# Binding the tail of a phage head-tail connector protein

A phenylalanine sits one residue from the end of the target, a phage head-tail connector protein from Bacillota, offering a broad ring for a partner to rest against. The partner here is an 88-residue minibinder. All structures and effects on binding described below are computed, not measured.

Target sequence: MLEDIKILLGIRDDKEDNILRIYIRKAITAIRYYLNNDKFTDEYIKDNFQDAIIELVSTAYRNKDNKNIKAYTEGKQSITYKDNTNFTITEDVANLLPMPYGRFF

Starting binder: GRSYEFGPWRAGNKIKGYVLIDDDDELDIIEVPMPKKVQKLSSSEFSKLMLKIFNKVMEEVKKILDVSEKEVIKEKIIEVIRKVIDNV

Predicted structure:
């Protein structure tokens, strides 16, 4: 998984491997909470929902350079920069994950 | 009554779905290829399609859940998904 993410992001060395591993763990945790189903262990998520993990990690990686976006968007007045938008299950990510509400009893 | 779980998602150019019936600990995965018109949907359009698939699968499986073997139920799910995506 790490190497696939590096290829997608154009990273050719190992200088950021540790931060990327942290992002992978954070993505798995966010997915586990969204699924809210003990049948989906962290290992299962890592092995079966790699597209969702890659999307969350890629977003976080690209956003690490956007810490000054608040300064560039002051003219819009209605937008507040939020530091914790990373690892949020957006609609794009949710489409890559099983719907969490599909149970009968 | 029999328990049943189903959840669809996009995996590349396929729609996958997990299926769990009764107290089985094993998650079964079904796969249906997407035609190009489905692959080109926006995220919002795809979300609506998944909800439509979910609702139709739940409706149809409910009719056979108590009287069918697991493999029959899985084939029904595949059939329903194909019908829904063919009408996109």
């Amino acid at each position: 998984m790490l190497e696939d993410i590096k290829i997608l992001l154009g990273i050719r060395d190992d200088k950021e491997d540790n931060i990327l591993r942290i992002y992978i763990r954070k993505a798995i945790t966010a997915i586990r909470y969204y699924l809210n189903n003990d049948k989906f262990t962290d290992e299962y998520i890592k092995d079966n929902f790699q597209d969702a993990i890659i999307e969350l990690v890629s977003t976080a990686y690209r956003n690490k350079d956007n810490k000054n976006i608040k300064a560039y968007t002051e003219g819009k007045q209605s937008i507040t920069y939020k530091d914790n938008t990373n690892f949020t299950i957006t609609e794009d990510v949710a489409n890559l994950l099983p719907m969490p509400y599909g149970r009968f009893f | 009554g029999r328990s049943y779980e189903f959840g669809p998602w996009r995996a590349g150019n396929k729609i996958k779905g997990y299926v769990l019936i009764d107290d089985d600990d094993e998650l079964d995965i079904i796969e249906v290829p997407m035609p190009k018109k489905v692959q080109k949907l926006s995220s919002s359009e795809f979300s609506k399609l998944m909800l439509k698939i979910f609702n139709k699968v739940m409706e149809e499986v409910k009719k056979i859940l108590d009287v069918s073997e697991k493999e029959v139920i899985k084939e029904k799910i595949i059939e329903v998904i194909r019908k829904v995506i063919d009408n996109v």

That phenylalanine is target Phe104. The binder's first strand makes backbone hydrogen bonds with it and with target Gly102 and Asn95, while the binder's second helix runs from target Glu91 to the tail. All mutations are in the binder, and each variant is built on, and compared with, the best design so far.

## The helix and strand around target Asn95

The first variant changes Gly17 to Ala in the second strand, with no steady target contact, and Met50 to Lys in the second helix, where methionine grazes target Met99. Computed binding goes up, and both mutations are carried forward. Lys50 lies against target Met99 and hydrogen-bonds to the backbone of target Ala94 and Leu97. Its amine probably satisfies exposed carbonyls at that helix's end, though Ala17 could also help by steadying the binder.

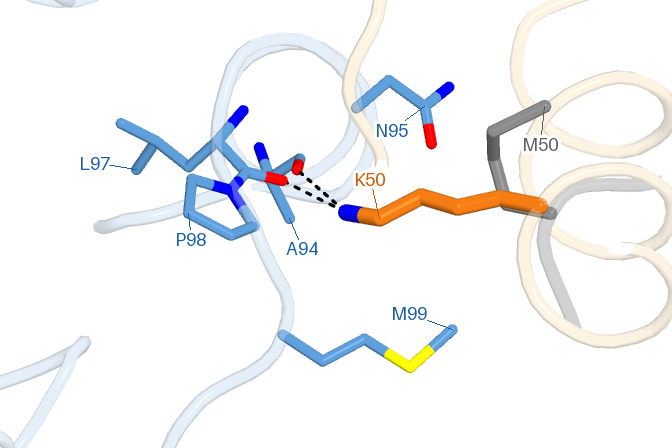
Met50 to Lys near target Ala94, Leu97 and Met99, with the old side chain gray, the new one orange and target residues blue. Only one of the repeated predictions is pictured each time, with dashes for its possible hydrogen bonds; the text counts only contacts that most of the models share.

Next come Tyr18 to Pro, Phe46 to Trp and Lys50 to Tyr. Tyr18 touches target Phe40 and Pro98, Phe46 touches target Asn95, and Lys50 makes the bonds just described. The predicted loss is large, and the complex cannot be modelled reliably. Proline may disrupt the second strand, and the larger rings may crowd the interface.

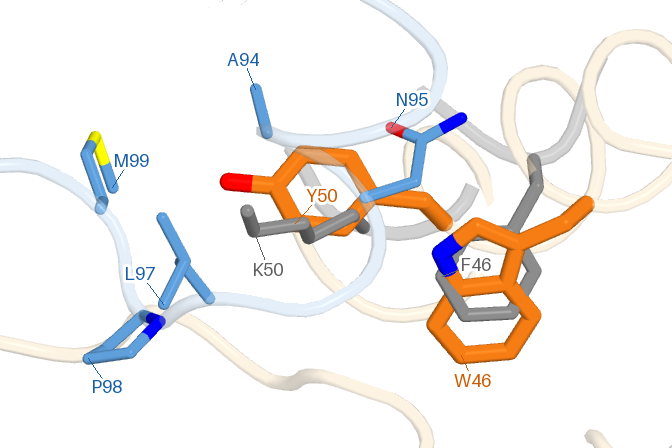
Lys50 to Tyr and Phe46 to Trp near target Ala94, Asn95 and Leu97.

Another variant combines Arg10 to Lys, Ile29 to Met and Phe46 to Gln. The original side chains meet target Leu96, Tyr44 (faintly) and Asn95, respectively. Predicted affinity decreases. Lys10 keeps arginine's contacts and Met29 reaches target Asn48, but Gln46 only brushes Asn95, so lost packing may contribute.

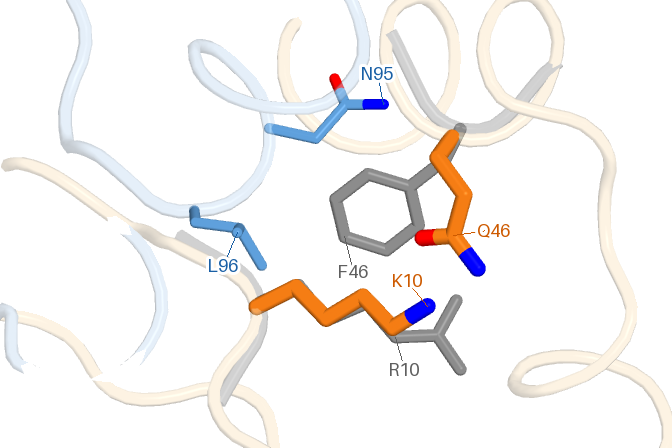
Arg10 to Lys and Phe46 to Gln beside target Asn95 and Leu96.

Gly7 to Ser, Ser43 to Ala and Phe54 to Leu follow. Gly7 grazes target Pro98, Ser43 hydrogen-bonds to target Asp92 and Asn95, and Phe54 covers target Met99 and Phe104. The set is predicted to be tolerated, with little change, and is not kept. The Asp92 bond and most packing at position 54 disappear. Ser7 may compensate by touching target Pro98 and Phe104 and bonding to the Met99 backbone.

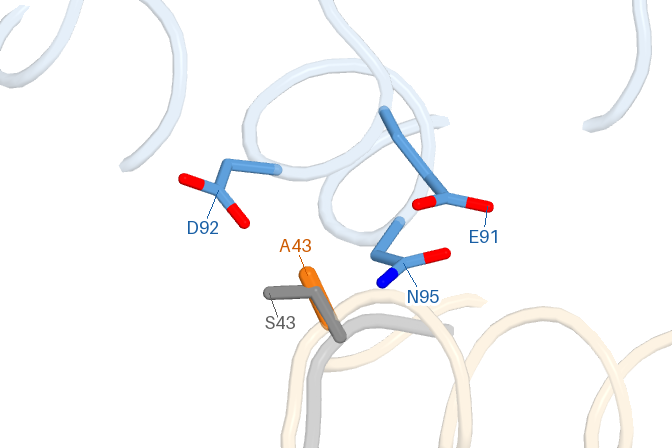
Ser43 to Ala beside target Glu91, Asp92 and Asn95.

In the binder's sheet, Gly7 to Pro joins Trp9 to Tyr and Glu31 to Gln. Gly7 offers little contact and Glu31 nothing steady, but Trp9 nestles among target Phe49, Leu96, Leu97 and Pro98. Computed binding drops sharply, with no dependable model of the complex. Proline could distort the first strand, or the smaller ring could fit poorly.

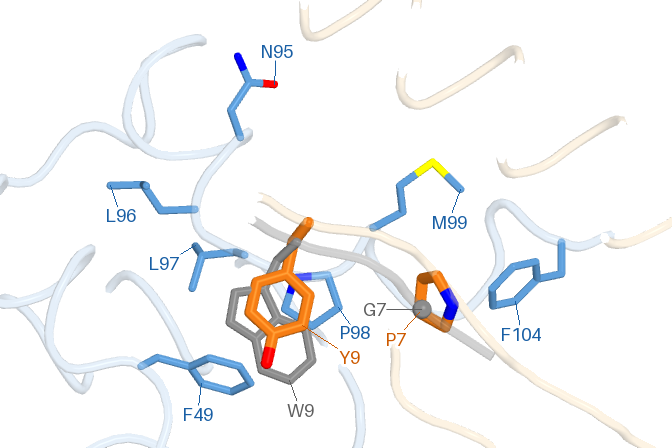
Trp9 to Tyr and Gly7 to Pro near target Phe49, Leu96 and Pro98.

Trp9 to Tyr, at the same hydrophobic patch, now accompanies Phe6 to Leu and Lys50 to Leu. Phe6 has no steady contact in the best design so far, while Lys50 bonds to the target backbone. This is predicted to be very damaging. Tyr9 keeps tryptophan's partners and the Leu6 backbone pairs with target Gly102. Leu50 rests on target Asn95 but cannot make lysine's hydrogen bonds, a likely part of the cost.

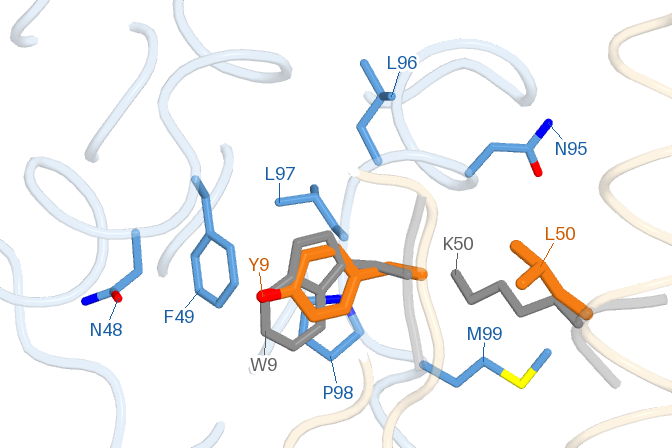
Trp9 to Tyr and Lys50 to Leu near target Phe49, Asn95 and Leu97.

## The polar edges and target Met99

One variant brings Glu5 to Asp, Ser43 to Lys and Ser44 to Arg. Glu5, in the first strand, bonds to target Asn37 and forms a salt bridge with target Lys39; the helical serines bond to target Glu91, Asp92 and Asn95. Predicted affinity is essentially unchanged, and the variant is set aside. Asp5 and Arg44 make only glancing contacts, while Lys43 leans on Asp92. Complementary charge at both edges may offset the lost bonds.

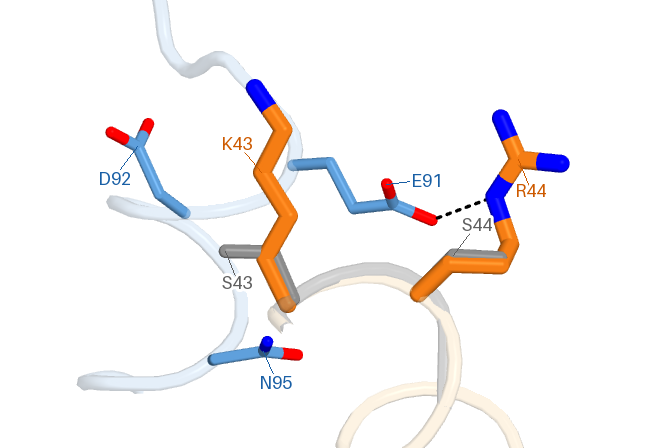
Ser43 to Lys and Ser44 to Arg beside target Glu91, Asp92 and Asn95.

Glu5 to Ile comes with Leu27 to Ile and Leu51 to Gln. Glu5 holds target Asn37 and Lys39, loop residue Leu27 touches target Phe40 and Tyr44, and helical Leu51 touches target Met99. A large predicted loss follows. Ile27 and Gln51 retain those partners, whereas Ile5 loses both polar interactions. Removing the negative charge is one plausible cause.

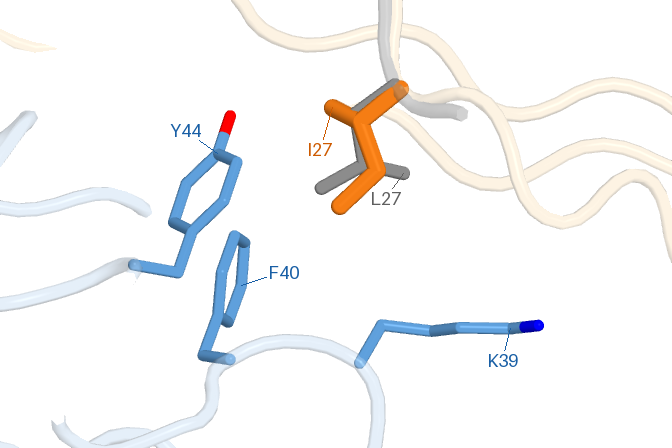
Leu27 to Ile beside target Lys39, Phe40 and Tyr44.

The next set is Glu5 to His, Phe46 to Ile and Leu51 to Asp, altering the same polar contacts and the packing against target Asn95 and Met99. Computed binding goes down. His5 shifts to target Tyr101, Ile46 still meets Asn95, and Asp51 scarcely reaches Met99. Losing an acid near basic residues and adding one beside methionine may both hurt.

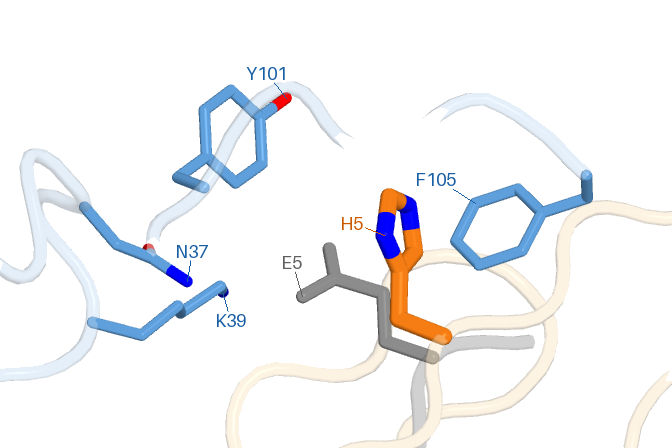
Glu5 to His near target Asn37, Lys39 and Tyr101.

Along the second helix, Phe46 to Leu, Lys50 to Gln and Phe54 to Asp alter the face that meets target Ala94, Asn95, Leu97, Met99 and Phe104. Predicted affinity decreases steeply. Leu46 still touches Asn95, but Gln50 keeps only the Leu97 bond and Asp54 loses Phe104. Weaker backbone bonding and a carboxylate against a greasy surface probably share the blame.

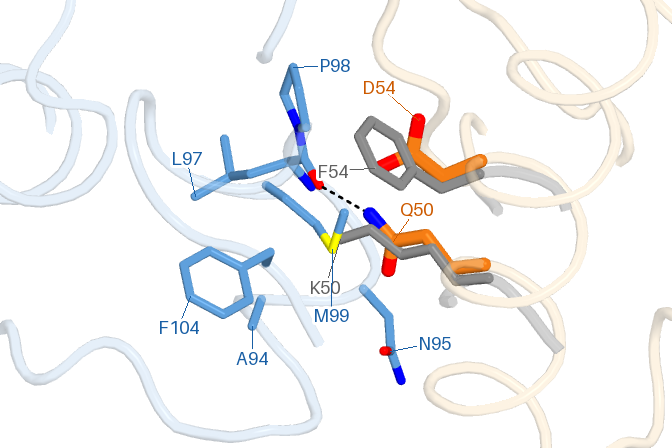
Lys50 to Gln and Phe54 to Asp near target Leu97, Met99 and Phe104.

Tyr18 to Ile, Ser44 to Glu and Phe54 to Arg are tried together. Tyr18 contacts target Phe40 and Pro98, Ser44 target Glu91, and Phe54 target Met99 and Phe104. The result is a predicted loss. Ile18 trades Pro98 for target Tyr44, and Glu44 loses the Glu91 bond. Arg54 bonds to the target Tyr101 backbone but sits close to target Arg103, so charge repulsion may contribute.

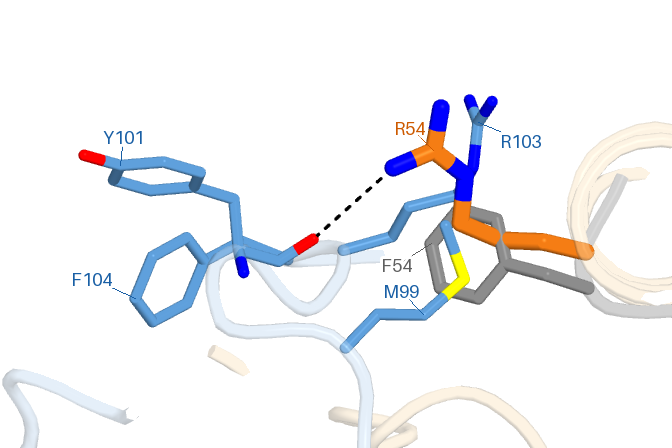
Phe54 to Arg among target Met99, Tyr101, Arg103 and Phe104.

## The target's Lys39 loop, Leu96 patch and tail

Arg10 to Met and Ala11 to Ile change neighbours in the first strand. Arg10 lies against target Leu96, and Ala11 skims target Asp51. Computed binding goes down substantially. Met10 keeps the backbone bond to target Asn95 but leaves Leu96, and Ile11 has no steady contact. Lost packing or charge may matter, although the two mutations cannot be separated.

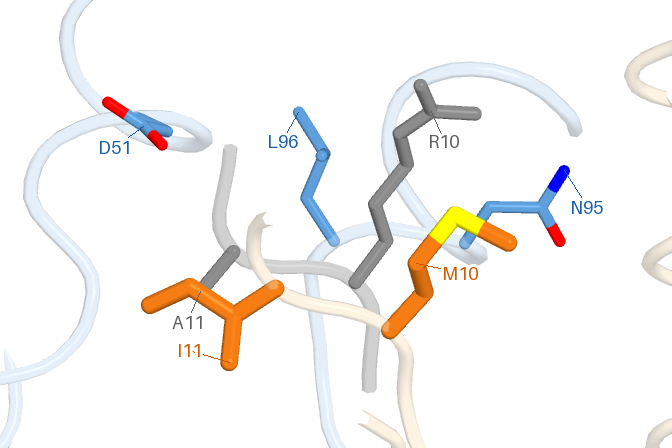
Arg10 to Met and Ala11 to Ile near target Asp51, Asn95 and Leu96.

Ser3 to Thr, Leu27 to Asp and Arg82 to Lys come next. Of these, only Leu27 steadily contacts the target, at Phe40 and Tyr44. The combination is predicted to be advantageous, and all three mutations are carried forward. Asp27 hydrogen-bonds to Tyr44 and takes over the salt bridge to target Lys39 from binder Glu5. Thr3 meets target Phe105, while Lys82 makes no steady contact. The acid seems well matched to an amine and a hydroxyl, but Thr3 may share the credit.

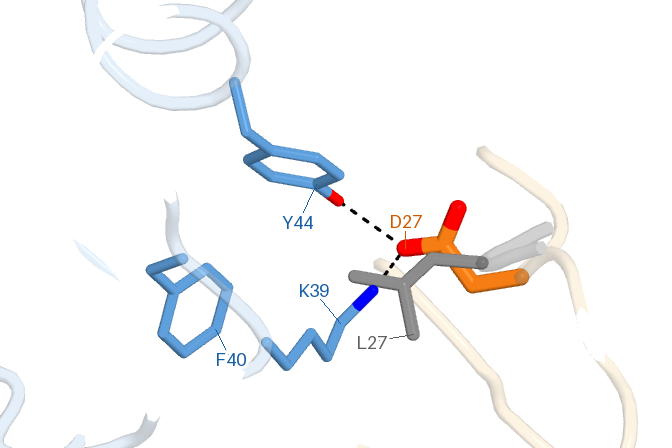
Leu27 to Asp beside target Lys39, Phe40 and Tyr44.

On this background, Glu5 to Lys is paired with Val61 to Ile. Glu5 now bonds to target Asn37 and forms a salt bridge with target Arg103; Val61, in the second helix, touches target Phe104. The predicted loss is large. Lys5 moves to target Tyr101, Ile61 loses contact, and binder Phe6 loses its backbone bond to target Gly102. Reversing the charge near Arg103 may loosen the strand pairing.

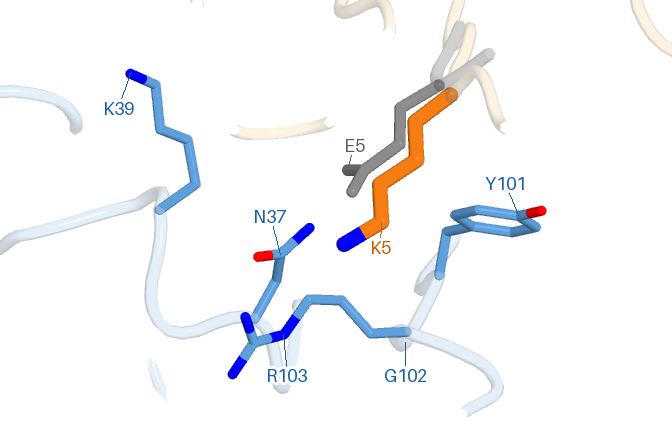
Glu5 to Lys near target Asn37, Tyr101 and Arg103.

Trp9 to Tyr returns alongside Lys62 to Val. Trp9 occupies the patch around target Leu96, and helical Lys62 rests on target Phe104. Predicted affinity falls greatly. Tyr9 keeps the same partners, but Val62 has no steady contact and binder Tyr18 leaves target Pro98. Every Tyr9 variant fares badly, suggesting that the larger ring matters, though it is never changed alone.

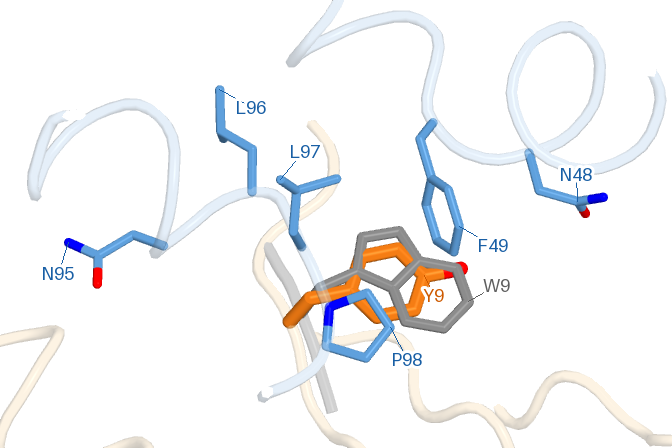
Trp9 to Tyr among target Phe49, Leu96, Leu97 and Pro98.

Arg10 to Gln and Lys62 to Leu replace side chains that lie against target Leu96 and Phe104, respectively. The pair is predicted to be severely damaging. No trustworthy bound arrangement emerges, so contacts cannot explain the result.

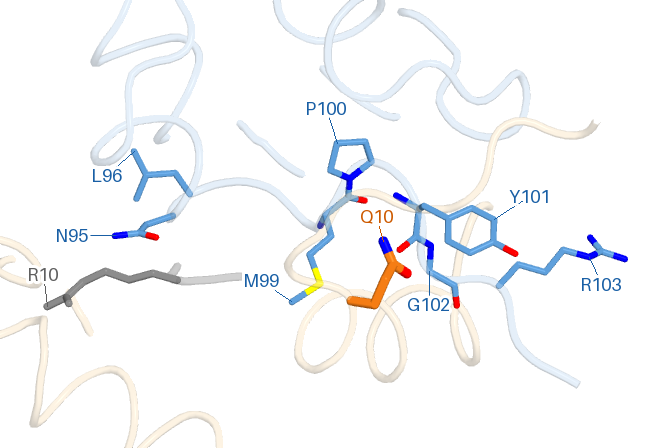
Arg10 to Gln, laid onto the earlier design's pose, with target Asn95, Leu96 and Met99.

## What the interface asks of a binder

The best design overall carries Ser3 to Thr, Gly17 to Ala, Leu27 to Asp, Met50 to Lys and Arg82 to Lys. It shows a large predicted gain over the start, and its interface is modelled with confidence.

Final binder: GRTYEFGPWRAGNKIKAYVLIDDDDEDDIIEVPMPKKVQKLSSSEFSKLKLKIFNKVMEEVKKILDVSEKEVIKEKIIEVIKKVIDNV

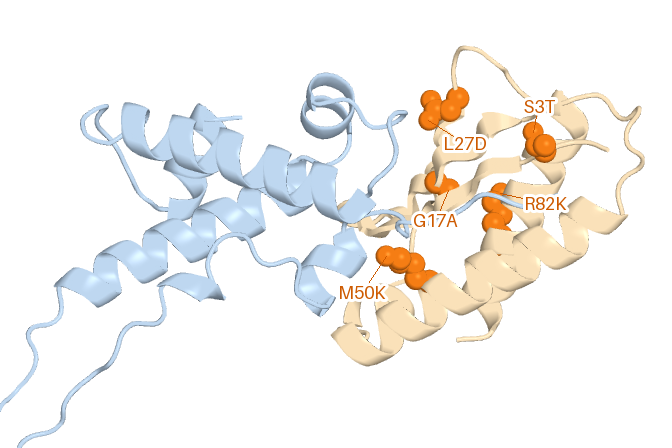
The final complex, with the target pale blue, the binder pale orange and side chains that differ from the start as orange spheres.

Because mutations always come in groups, preferences at single positions remain inferences. The predictions favor a first strand paired with the target's tail, with tryptophan at binder position 9 and arginine at 10 against target Leu96. They favor a long hydrogen-bond donor, lysine, at 50 for the backbone of target Ala94 and Leu97. Acids suit position 27, facing target Lys39 and Tyr44, and position 5, facing target Asn37 and Arg103.

The predictions also favor keeping the binder's rings at 18 and 46, hydrophobic residues at 51 and 54 over target Met99, and Val61 and Lys62 against target Phe104. Binder position 43 appears more forgiving. They argue against proline in the strands, a smaller ring at 9, charges at 51 or 54, and giving up the acid at 5 or the lysine at 50.